Mutations in a minibinder against ribosomal protein uL24

The target is large ribosomal subunit protein uL24 from candidate-phyla bacteria, possibly a single domain of it: MRSNKIKTKKLKFHIKKNDLVEVITGEEKERRGRVLEIISEKTMAIVEGINLVKKHQRARSQTKPSGIVTVPAPIHVSNLVLICPKCGKKAKVRMERIENKRVRICRKCGESIE

The starting binder has 75 residues: QIKKILEKRFNFLMNQFIDDDDEDDDEFYKLYEKVYDAYENGQDADPYFQKLLKKFGDKYPDYLLELYRLYKLLR

Structure prediction before any mutation:
């Protein structure tokens, strides 16, 4: 007898690594950057050039001395909107199956977003 | 102010994707698109929501329950 363990499934966000996004709230509002990392557990993303903070970094190797570095801090995904690379507009997306894969489709221009 | 916060949360949830990509998800997305289209056009989305909850409520219980609660508050 097989156990039915598919009770809840993880949801993925509308944005992925390398997407161009725009911040829609806060001090960084209307600034754009590429997504460097998605932190799924916290519903957050790291966006290049956005939410920059200074960190004290300990030395980890001969080529990385200790010091203060400026890094982008995580920002909640609900504060981000995808910018479609095809039409350049703020876009909501829908999912469509193409060749047995789900692909994001821009709702404004209808083009696929990788 | 509370309505704008609820609308932001609703729109965020409406832009979530399903993690698994199997054939059962095709029907989910078809019903989901009917909900989306009805809501965006000011039409009654409740019949499509009820089908979503009936067929997929056990697969995505927290997601669909929250989405429906927000829809009821916002319509």
């Amino acid at each position: 007898m097989r156990s039915n363990k598919i009770k809840t499934k993880k949801l993925k966000f509308h944005i992925k690594k390398n997407d161009l996004v725009e911040v829609i709230t806060g001090e960084e509002k209307e600034r754009r950057g590429r997504v460097l990392e998605i932190i799924s557990e916290k519903t957050m993303a790291i966006v290049e050039g956005i939410n920059l903070v200074k960190k004290h970094q300990r030395a980890r190797s001969q080529t990385k001395p200790s010091g203060i570095v400026t890094v982008p801090a995580p920002i909640h995904v609900s504060n981000l909107v995808l910018i479609c690379p095809k039409c350049g507009k703020k876009a909501k997306v829908r999912m469509e199956r193409i060749e047995n894969k789900r692909v994001r489709i821009c709702r404004k221009c209808g083009e696929s977003i990788e | 102010q509370i309505k704008k916060i609820l609308e932001k949360r609703f729109n965020f949830l409406m832009n979530q994707f399903i993690d698994d990509d199997d054939e059962d998800d095709d029907e989910f997305y078809k019903l989901y698109e009917k909900v989306y289209d009805a809501y965006e056009n000011g039409q009654d989305a409740d019949p499509y929501f009820q089908k979503l909850l009936k067929k997929f409520g056990d697969k995505y219980p927290d997601y669909l329950l929250e989405l429906y609660r927000l829809y009821k508050l916002l319509r």

The site is strongly basic, with target Lys9, Lys12, Lys92, Arg94, Arg97, Arg102 and Arg107 accompanying the hydrophobic Leu11, Phe13 and Met95. The binder pairs a short strand, residues 16 to 18, with the target backbone around Lys12. Its first helix lies against target Phe13 and Val77 to Asn79, while an acidic loop and its second helix face the lysines and arginines. All structures and changes in binding described here come from calculation, not experiment. Each design mutates the best binder so far, called the reference, and is compared with it.

1. With F17M, D21A and E33T together, predicted binding is reduced. In the reference, binder Phe17 lies among target Lys12, Phe13, His14, Val93 and Met95, while binder Asp21 and Glu33 form salt bridges to target Arg102 and Arg107, respectively. The mutant cannot be placed reliably on the target. Removing two acids from a basic site is a plausible cost, but the three mutations cannot be separated.

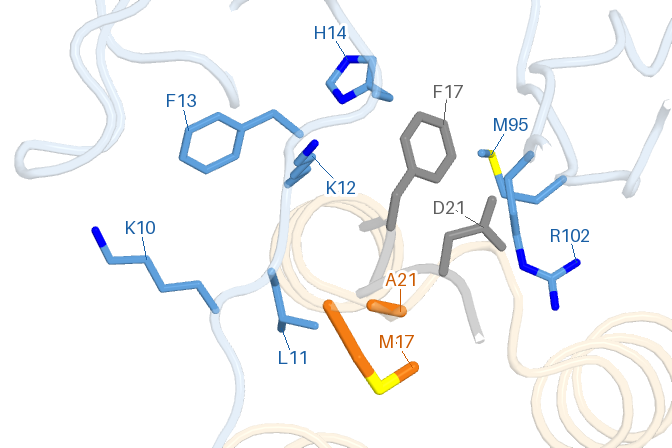
F17M and D21A, laid onto the reference pose near target Lys12, Phe13, Met95 and Arg102, with old side chains gray, new ones orange and target residues blue. In every panel, a dashed line is a polar contact in that particular model; the text counts only contacts that most of the models share.

2. E40Q is disfavored by the calculation. Glu40, in the binder's second helix, only grazes target Lys92, and the glutamine variant has no dependable binding geometry. Longer-range attraction to the basic surface may matter, but so slight a contact does not explain the result.

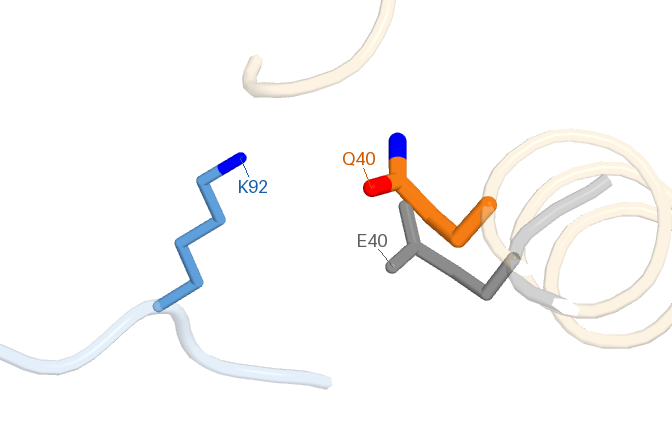
E40Q beside target Lys92.

3. N11D with Q16M improves predicted binding, and this design becomes the reference. Binder Asn11 hardly reaches target Lys92, whereas Asp11 makes a salt bridge to it. Binder Met16 rests on target Leu11 and Phe13 as the glutamine did, but offers them an apolar surface. Elsewhere, binder Ile18 gains contact with target Lys9, and binder Asp19 loses its salt bridge to target Lys12. Both mutations make chemical sense, and either could supply the gain.

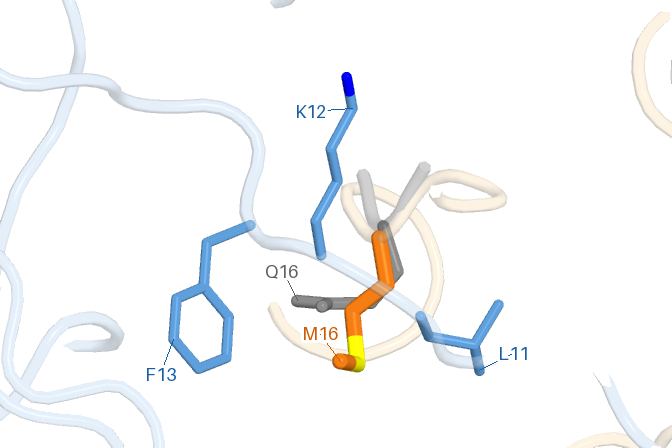
Q16M with target Leu11, Lys12 and Phe13.

4. F17Y alone reduces predicted binding. Binder Tyr17 keeps the backbone hydrogen bond to target Lys12 and stays against His14 and Met95, but exchanges target Val93 for Phe13 and Arg104. Nearby, binder Asn15 loses its backbone hydrogen bond to target His14. The added hydroxyl may be hard to accommodate without disturbing the neighboring backbone.

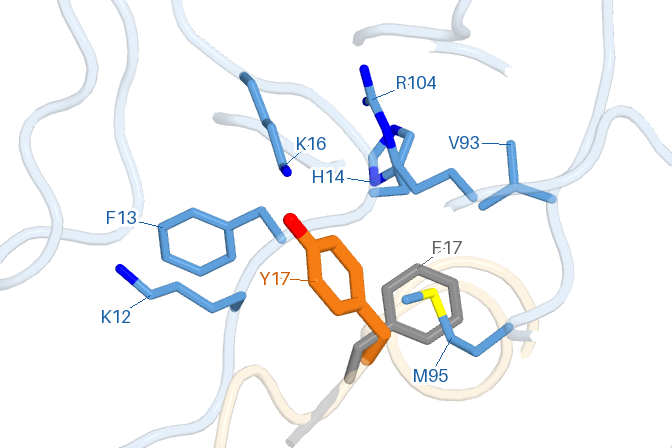
F17Y among target Lys12, Phe13, His14, Val93, Met95 and Arg104.

5. The combination K8R, F17Y and Y36Q is disfavored by the calculation. In the reference, binder Lys8 hydrogen-bonds to target Asn79, binder Phe17 pairs with target Lys12, and binder Tyr36 leans on target Arg107. The mutant's placement is too uncertain to say what replaces these contacts. Tyr17 is unfavorable alone and may contribute here.

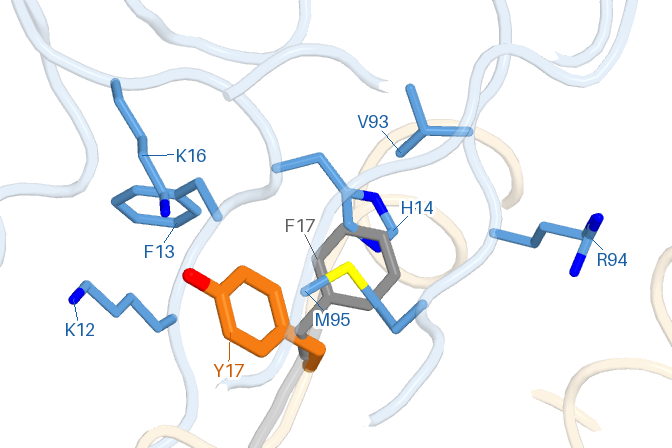
F17Y with target Lys12, His14, Val93, Arg94 and Met95.

6. With N15G, E33N and Y60F, predicted binding is greatly improved, and all three pass into the new reference. Binder Gly15 gives up side-chain contact with target His14 but keeps the backbone pairing and adds hydrogen bonding to that residue, perhaps because glycine allows a closer fit where helix turns into strand. Binder Asn33 hydrogen-bonds to target Arg107 in place of the old salt bridge, while binder Asp37 now pairs with target Arg94 and Arg107. Binder Phe60 meets target Leu11 as the tyrosine did. The credit belongs to the set.

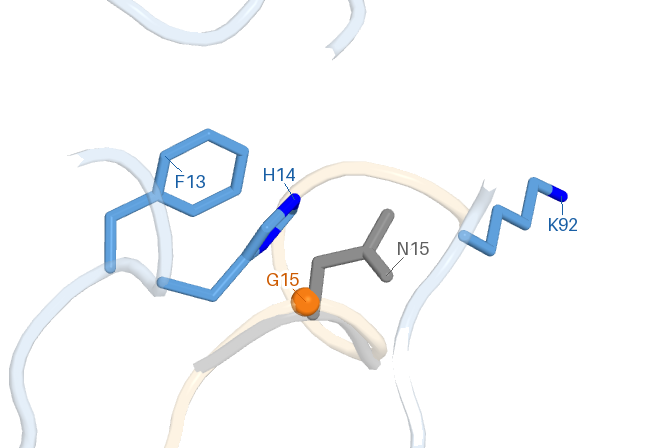
N15G near target Phe13, His14 and Lys92.

7. F12K sharply reduces predicted binding. Phe12, on the binder's first helix, nestles among target Phe13, Thr43, His76, Val77 and Ser78, and lysine retains only Phe13. The binder shifts, and its Lys8 loses target Thr25, Ser78 and Asn79. A new salt bridge from binder Glu7 to target Lys92 does not compensate. The ring probably anchors this helix in a way that a flexible cation cannot.

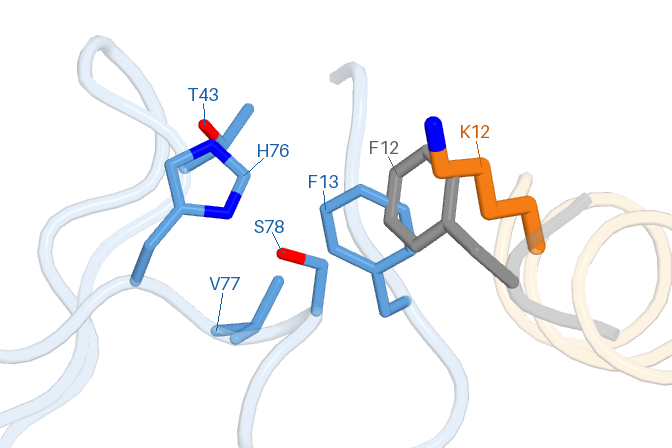
F12K with target Phe13, Thr43, His76, Val77 and Ser78.

8. F17I is favored by the calculation and is carried forward in the reference. Binder Ile17 keeps the backbone bond to target Lys12 and the contacts with Lys12, His14 and Met95, letting go of Phe13. Farther away, binder Asp58 reaches target Ile6, and binder Lys59 makes a backbone hydrogen bond with target Lys9. A compact, beta-branched residue suits a strand and may help the binder settle against the target's N-terminal segment.

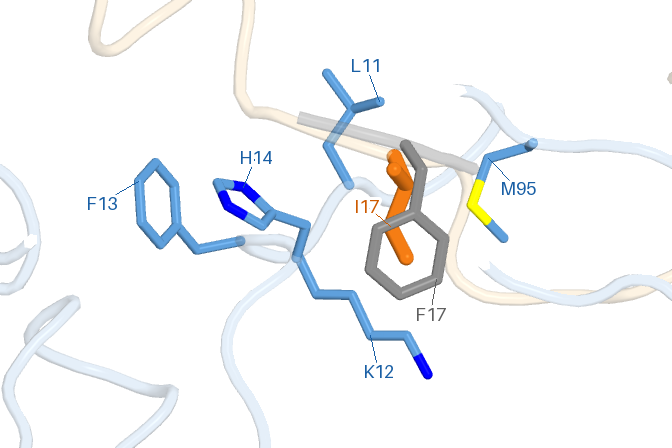
F17I with target Leu11, Lys12, Phe13, His14 and Met95.

9. K8L with Y36A leaves predicted binding essentially unchanged, so the reference stays. Binder Leu8 lies against target Ile24 and Thr25, giving up the lysine's contact with Ser78 and hydrogen bond to Asn79. Binder Ala36 only brushes target Arg107, where tyrosine covered both Lys92 and Arg107. Either the old side chains contribute little, or gains and losses cancel.

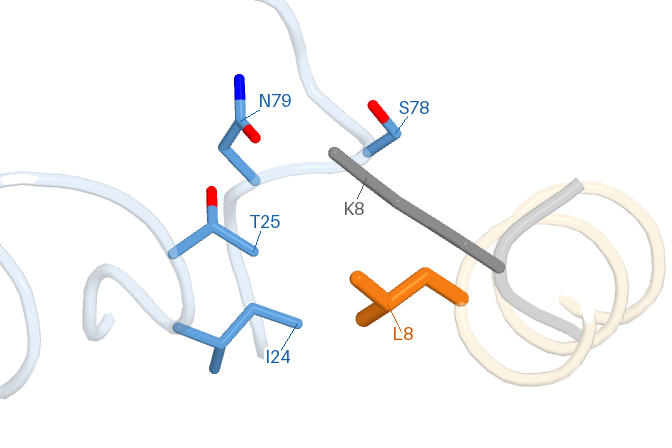
K8L near target Ile24, Thr25, Ser78 and Asn79.

10. For Y29D, predicted binding is reduced. Binder Tyr29 lies across target Met95 and Arg102. Aspartate still touches Met95 and forms a salt bridge to Arg102, but binder Asp21 and Asp26 lose their own bridges to that arginine. The new acid seems to compete for a charge that already has partners, at the price of a broad aromatic surface.

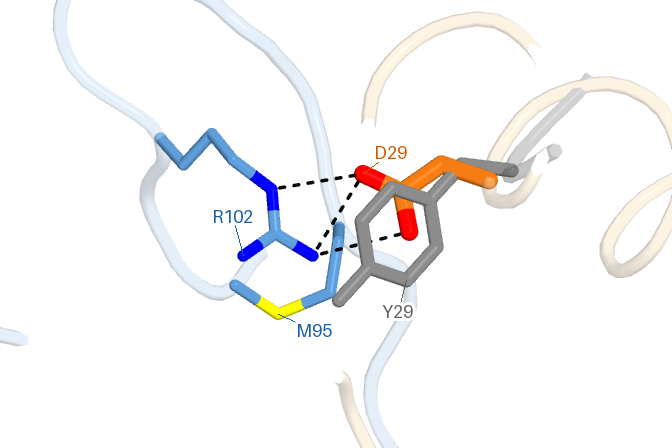
Y29D with target Met95 and Arg102.

11. I17Y, D22E and D25V together are strongly disfavored by the calculation. Binder Tyr17 holds no persistent contact, so its backbone pairing with target Lys12 is gone. Binder Asp22 had a salt bridge to target Lys9 and backbone hydrogen bonds to Arg97 and Arg102, whereas Glu22 merely skims Arg102. Binder Val25 touches that arginine but cannot replace the aspartate's bridge to target Lys9. Both strand and acidic patch suffer, so the cause may be shared.

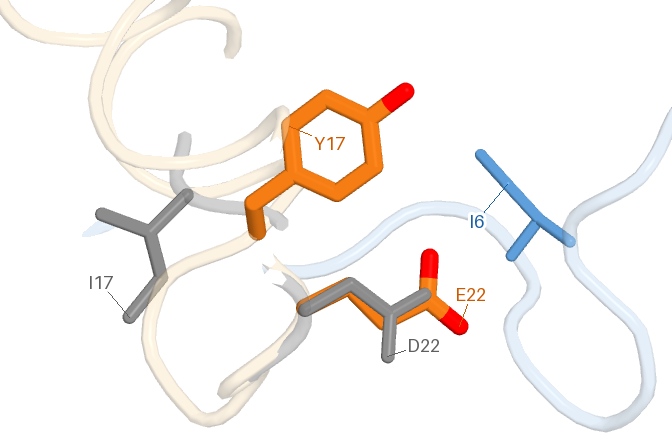
I17Y and D22E with target Ile6, the old binder laid onto the new pose.

12. I17Y on its own greatly reduces predicted binding. The backbone bond to target Lys12 survives, but the side chain trades target His14 for Phe13. Binder Asp58 and Lys59 also lose the contacts with target Ile6 and Lys9 that arrived with isoleucine. As in design 4, a long, polar-tipped ring appears to fit this position poorly.

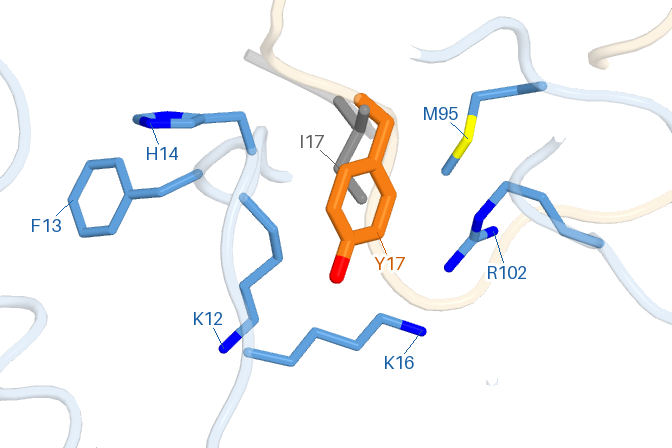
I17Y among target Lys12, Phe13, His14 and Met95.

13. When G15Q is paired with D25W, predicted binding is much reduced. Binder Gln15 keeps the hydrogen bonds to target His14, touches His14 and Ile15, and bonds to the backbone of target Leu80. Binder Trp25 exchanges a salt bridge with target Lys9 for contact with Ile6, and binder Lys8 loses target Ser78 and Asn79. The lost charge pair or crowding beside the first helix could outweigh the added contacts.

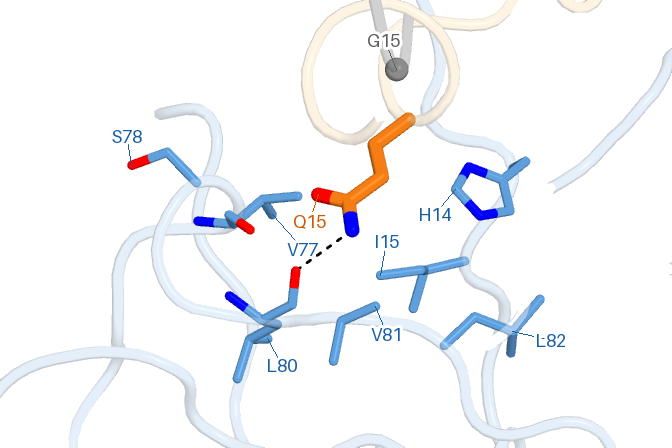
G15Q near target His14, Ile15, Ser78 and Leu80.

14. I17Y with D20E is heavily disfavored by the calculation. Binder Tyr17 again swaps target His14 for Phe13, and the binder's third helix releases target Ile6 and Lys9. Binder Glu20 scarcely reaches target Lys9, with which aspartate made a salt bridge. Tyrosine alone produces a large loss, so the cost of D20E is unclear.

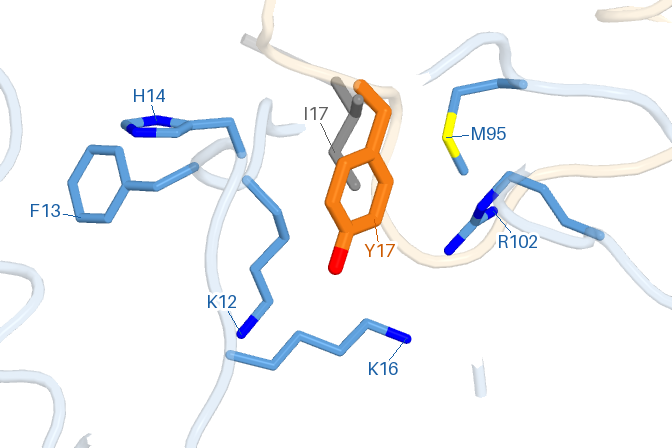
I17Y with target Lys12, Phe13, His14, Met95 and Arg102.

15. Combining I17Y, D46T and K59D greatly reduces predicted binding. Binder position 46 makes no lasting target contact in either form, and binder Asp59 preserves the backbone bond to target Lys9. Binder Tyr17 loses target His14, and binder Gly15 loses its hydrogen bonds to the same histidine. Given design 12, tyrosine is the likeliest cause.

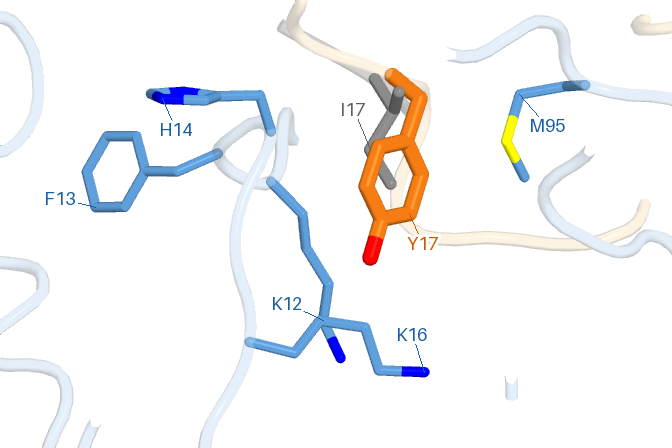
I17Y beside target Lys12, Phe13, His14, Lys16 and Met95.

16. With K8R, I17Y and Y29D, predicted binding falls steeply. Binder Arg8 retains the hydrogen bond to target Asn79. Binder Tyr17 keeps target His14 this time and adds Phe13 and Arg102, and binder Asp29 bridges to that arginine. Along the strand and its flanks, however, binder Gly15, Met16 and Asp19 each give up some contact. Both I17Y and Y29D are unfavorable alone, and the extra contacts at target Arg102 do not rescue them.

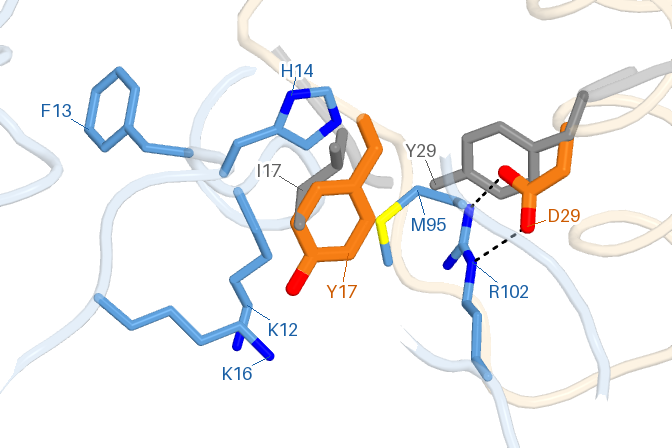
I17Y and Y29D with target Lys12, Phe13, His14, Met95 and Arg102.

17. D19E makes no appreciable difference to predicted binding and is not retained. Binder Glu19 keeps the backbone hydrogen bond to target Lys10 and still touches Lys12, though the salt bridge is lost. The backbone may matter more here than the exact reach of the acid. Binder Asp58 and Lys59 also release target Ile6 and Lys9, suggesting that those losses alone do not explain the Tyr17 results.

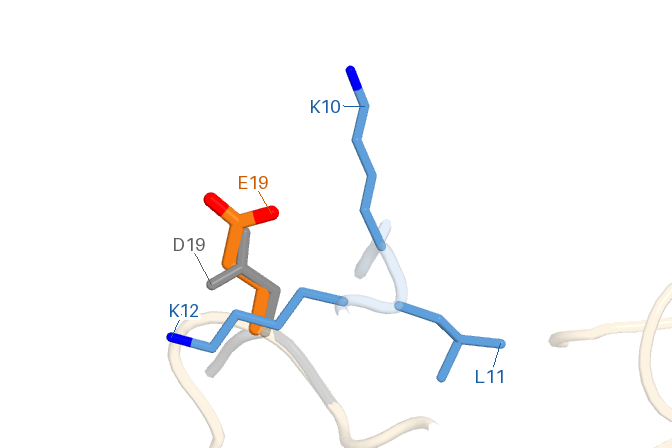
D19E with target Lys10, Leu11 and Lys12.

18. The set E23S, D25E and F60A is strongly disfavored by the calculation. Binder position 23 is marginal to the interface before and after, and binder Glu25 maintains the salt bridge to target Lys9. The clearest change is at binder position 60, where alanine loses the ring's contacts with target Lys9 and Leu11. That missing packing is a reasonable suspect, although F60A is not tested alone.

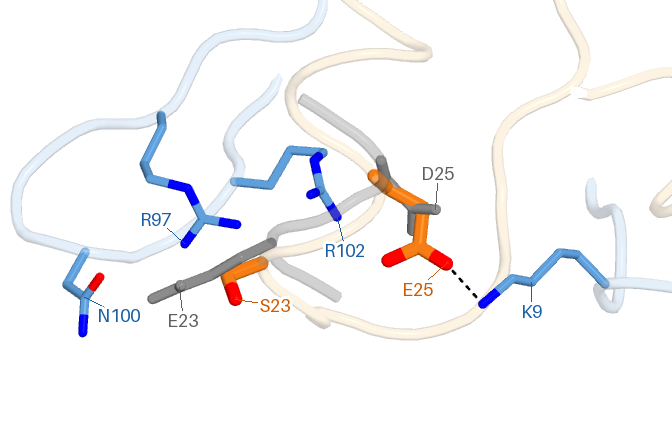
D25E and E23S near target Lys9, Arg97, Asn100 and Arg102.

19. I18L, Y36V and Y63F together reduce predicted binding. Binder Ile18 sits against target Lys9, whereas leucine makes only glancing contacts from Lys9 to Lys12. Binder Val36 keeps target Arg107 but loses Lys92, and binder Phe63 stays on target Leu11. Binder Asp19 also loses its hold on target Lys12. Removing a beta-branched residue may loosen the strand, but the other mutations could contribute.

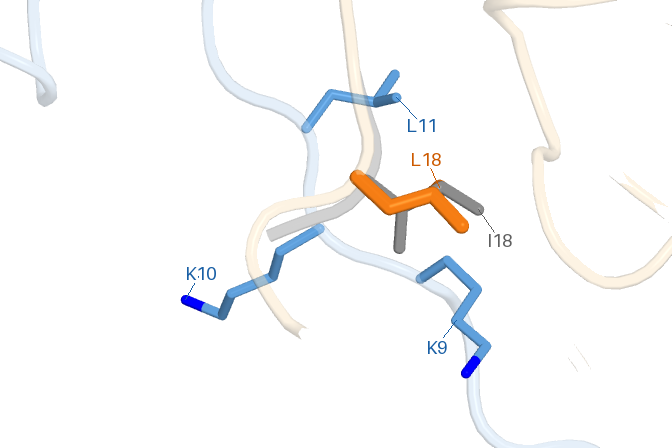
I18L with target Lys9, Lys10 and Leu11.

The best binder overall is design 8, which carries N11D, N15G, Q16M, F17I, E33N and Y60F. Its predicted binding is greatly improved over the start, and its interface is modelled with confidence.

Its sequence is: QIKKILEKRFDFLMGMIIDDDDEDDDEFYKLYNKVYDAYENGQDADPYFQKLLKKFGDKFPDYLLELYRLYKLLR

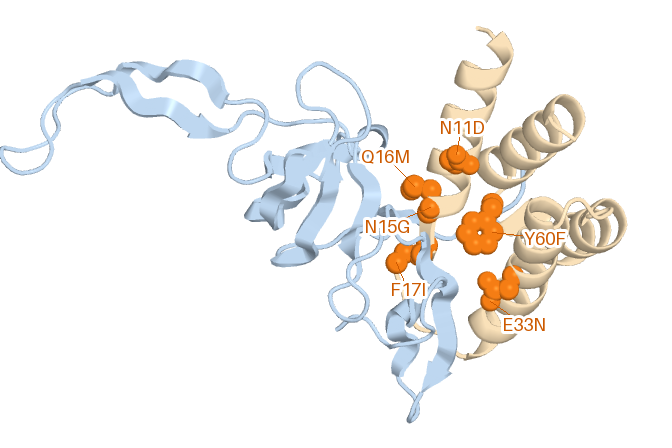
The final complex, with the target pale blue, the binder pale orange and side chains that differ from the start as orange spheres.

Against this target, the predictions favor a binder that combines backbone pairing, hydrophobic packing and a surround of acids. Binder positions 15, 17 and 19 pair with the backbones of target His14, Lys12 and Lys10. The firmest side-chain preferences, from single mutations in the binder, are for a compact hydrophobe at 17 (isoleucine over phenylalanine, and both over tyrosine), for Phe12 against target Phe13 and Val77, and for Tyr29 across target Met95 and Arg102. Glycine at binder position 15, a hydrogen-bonding asparagine at 33, and apolar residues at 16 and 60 around target Leu11 are supported only as parts of combinations.

In the favored model, binder Asp11 meets target Lys92, the binder's aspartates between positions 20 and 26 meet target Lys9, Arg97 and Arg102, and binder Asp37 meets target Arg94 and Arg107. Binder positions 8, 19 and 36 appear to allow some variation. The calculations argue against tyrosine at 17, lysine at 12, neutralizing Glu40, and trading the ring at 29 for another acid. More tentatively, they discourage stripping the ring from 60 or enlarging residues 15 and 25 together.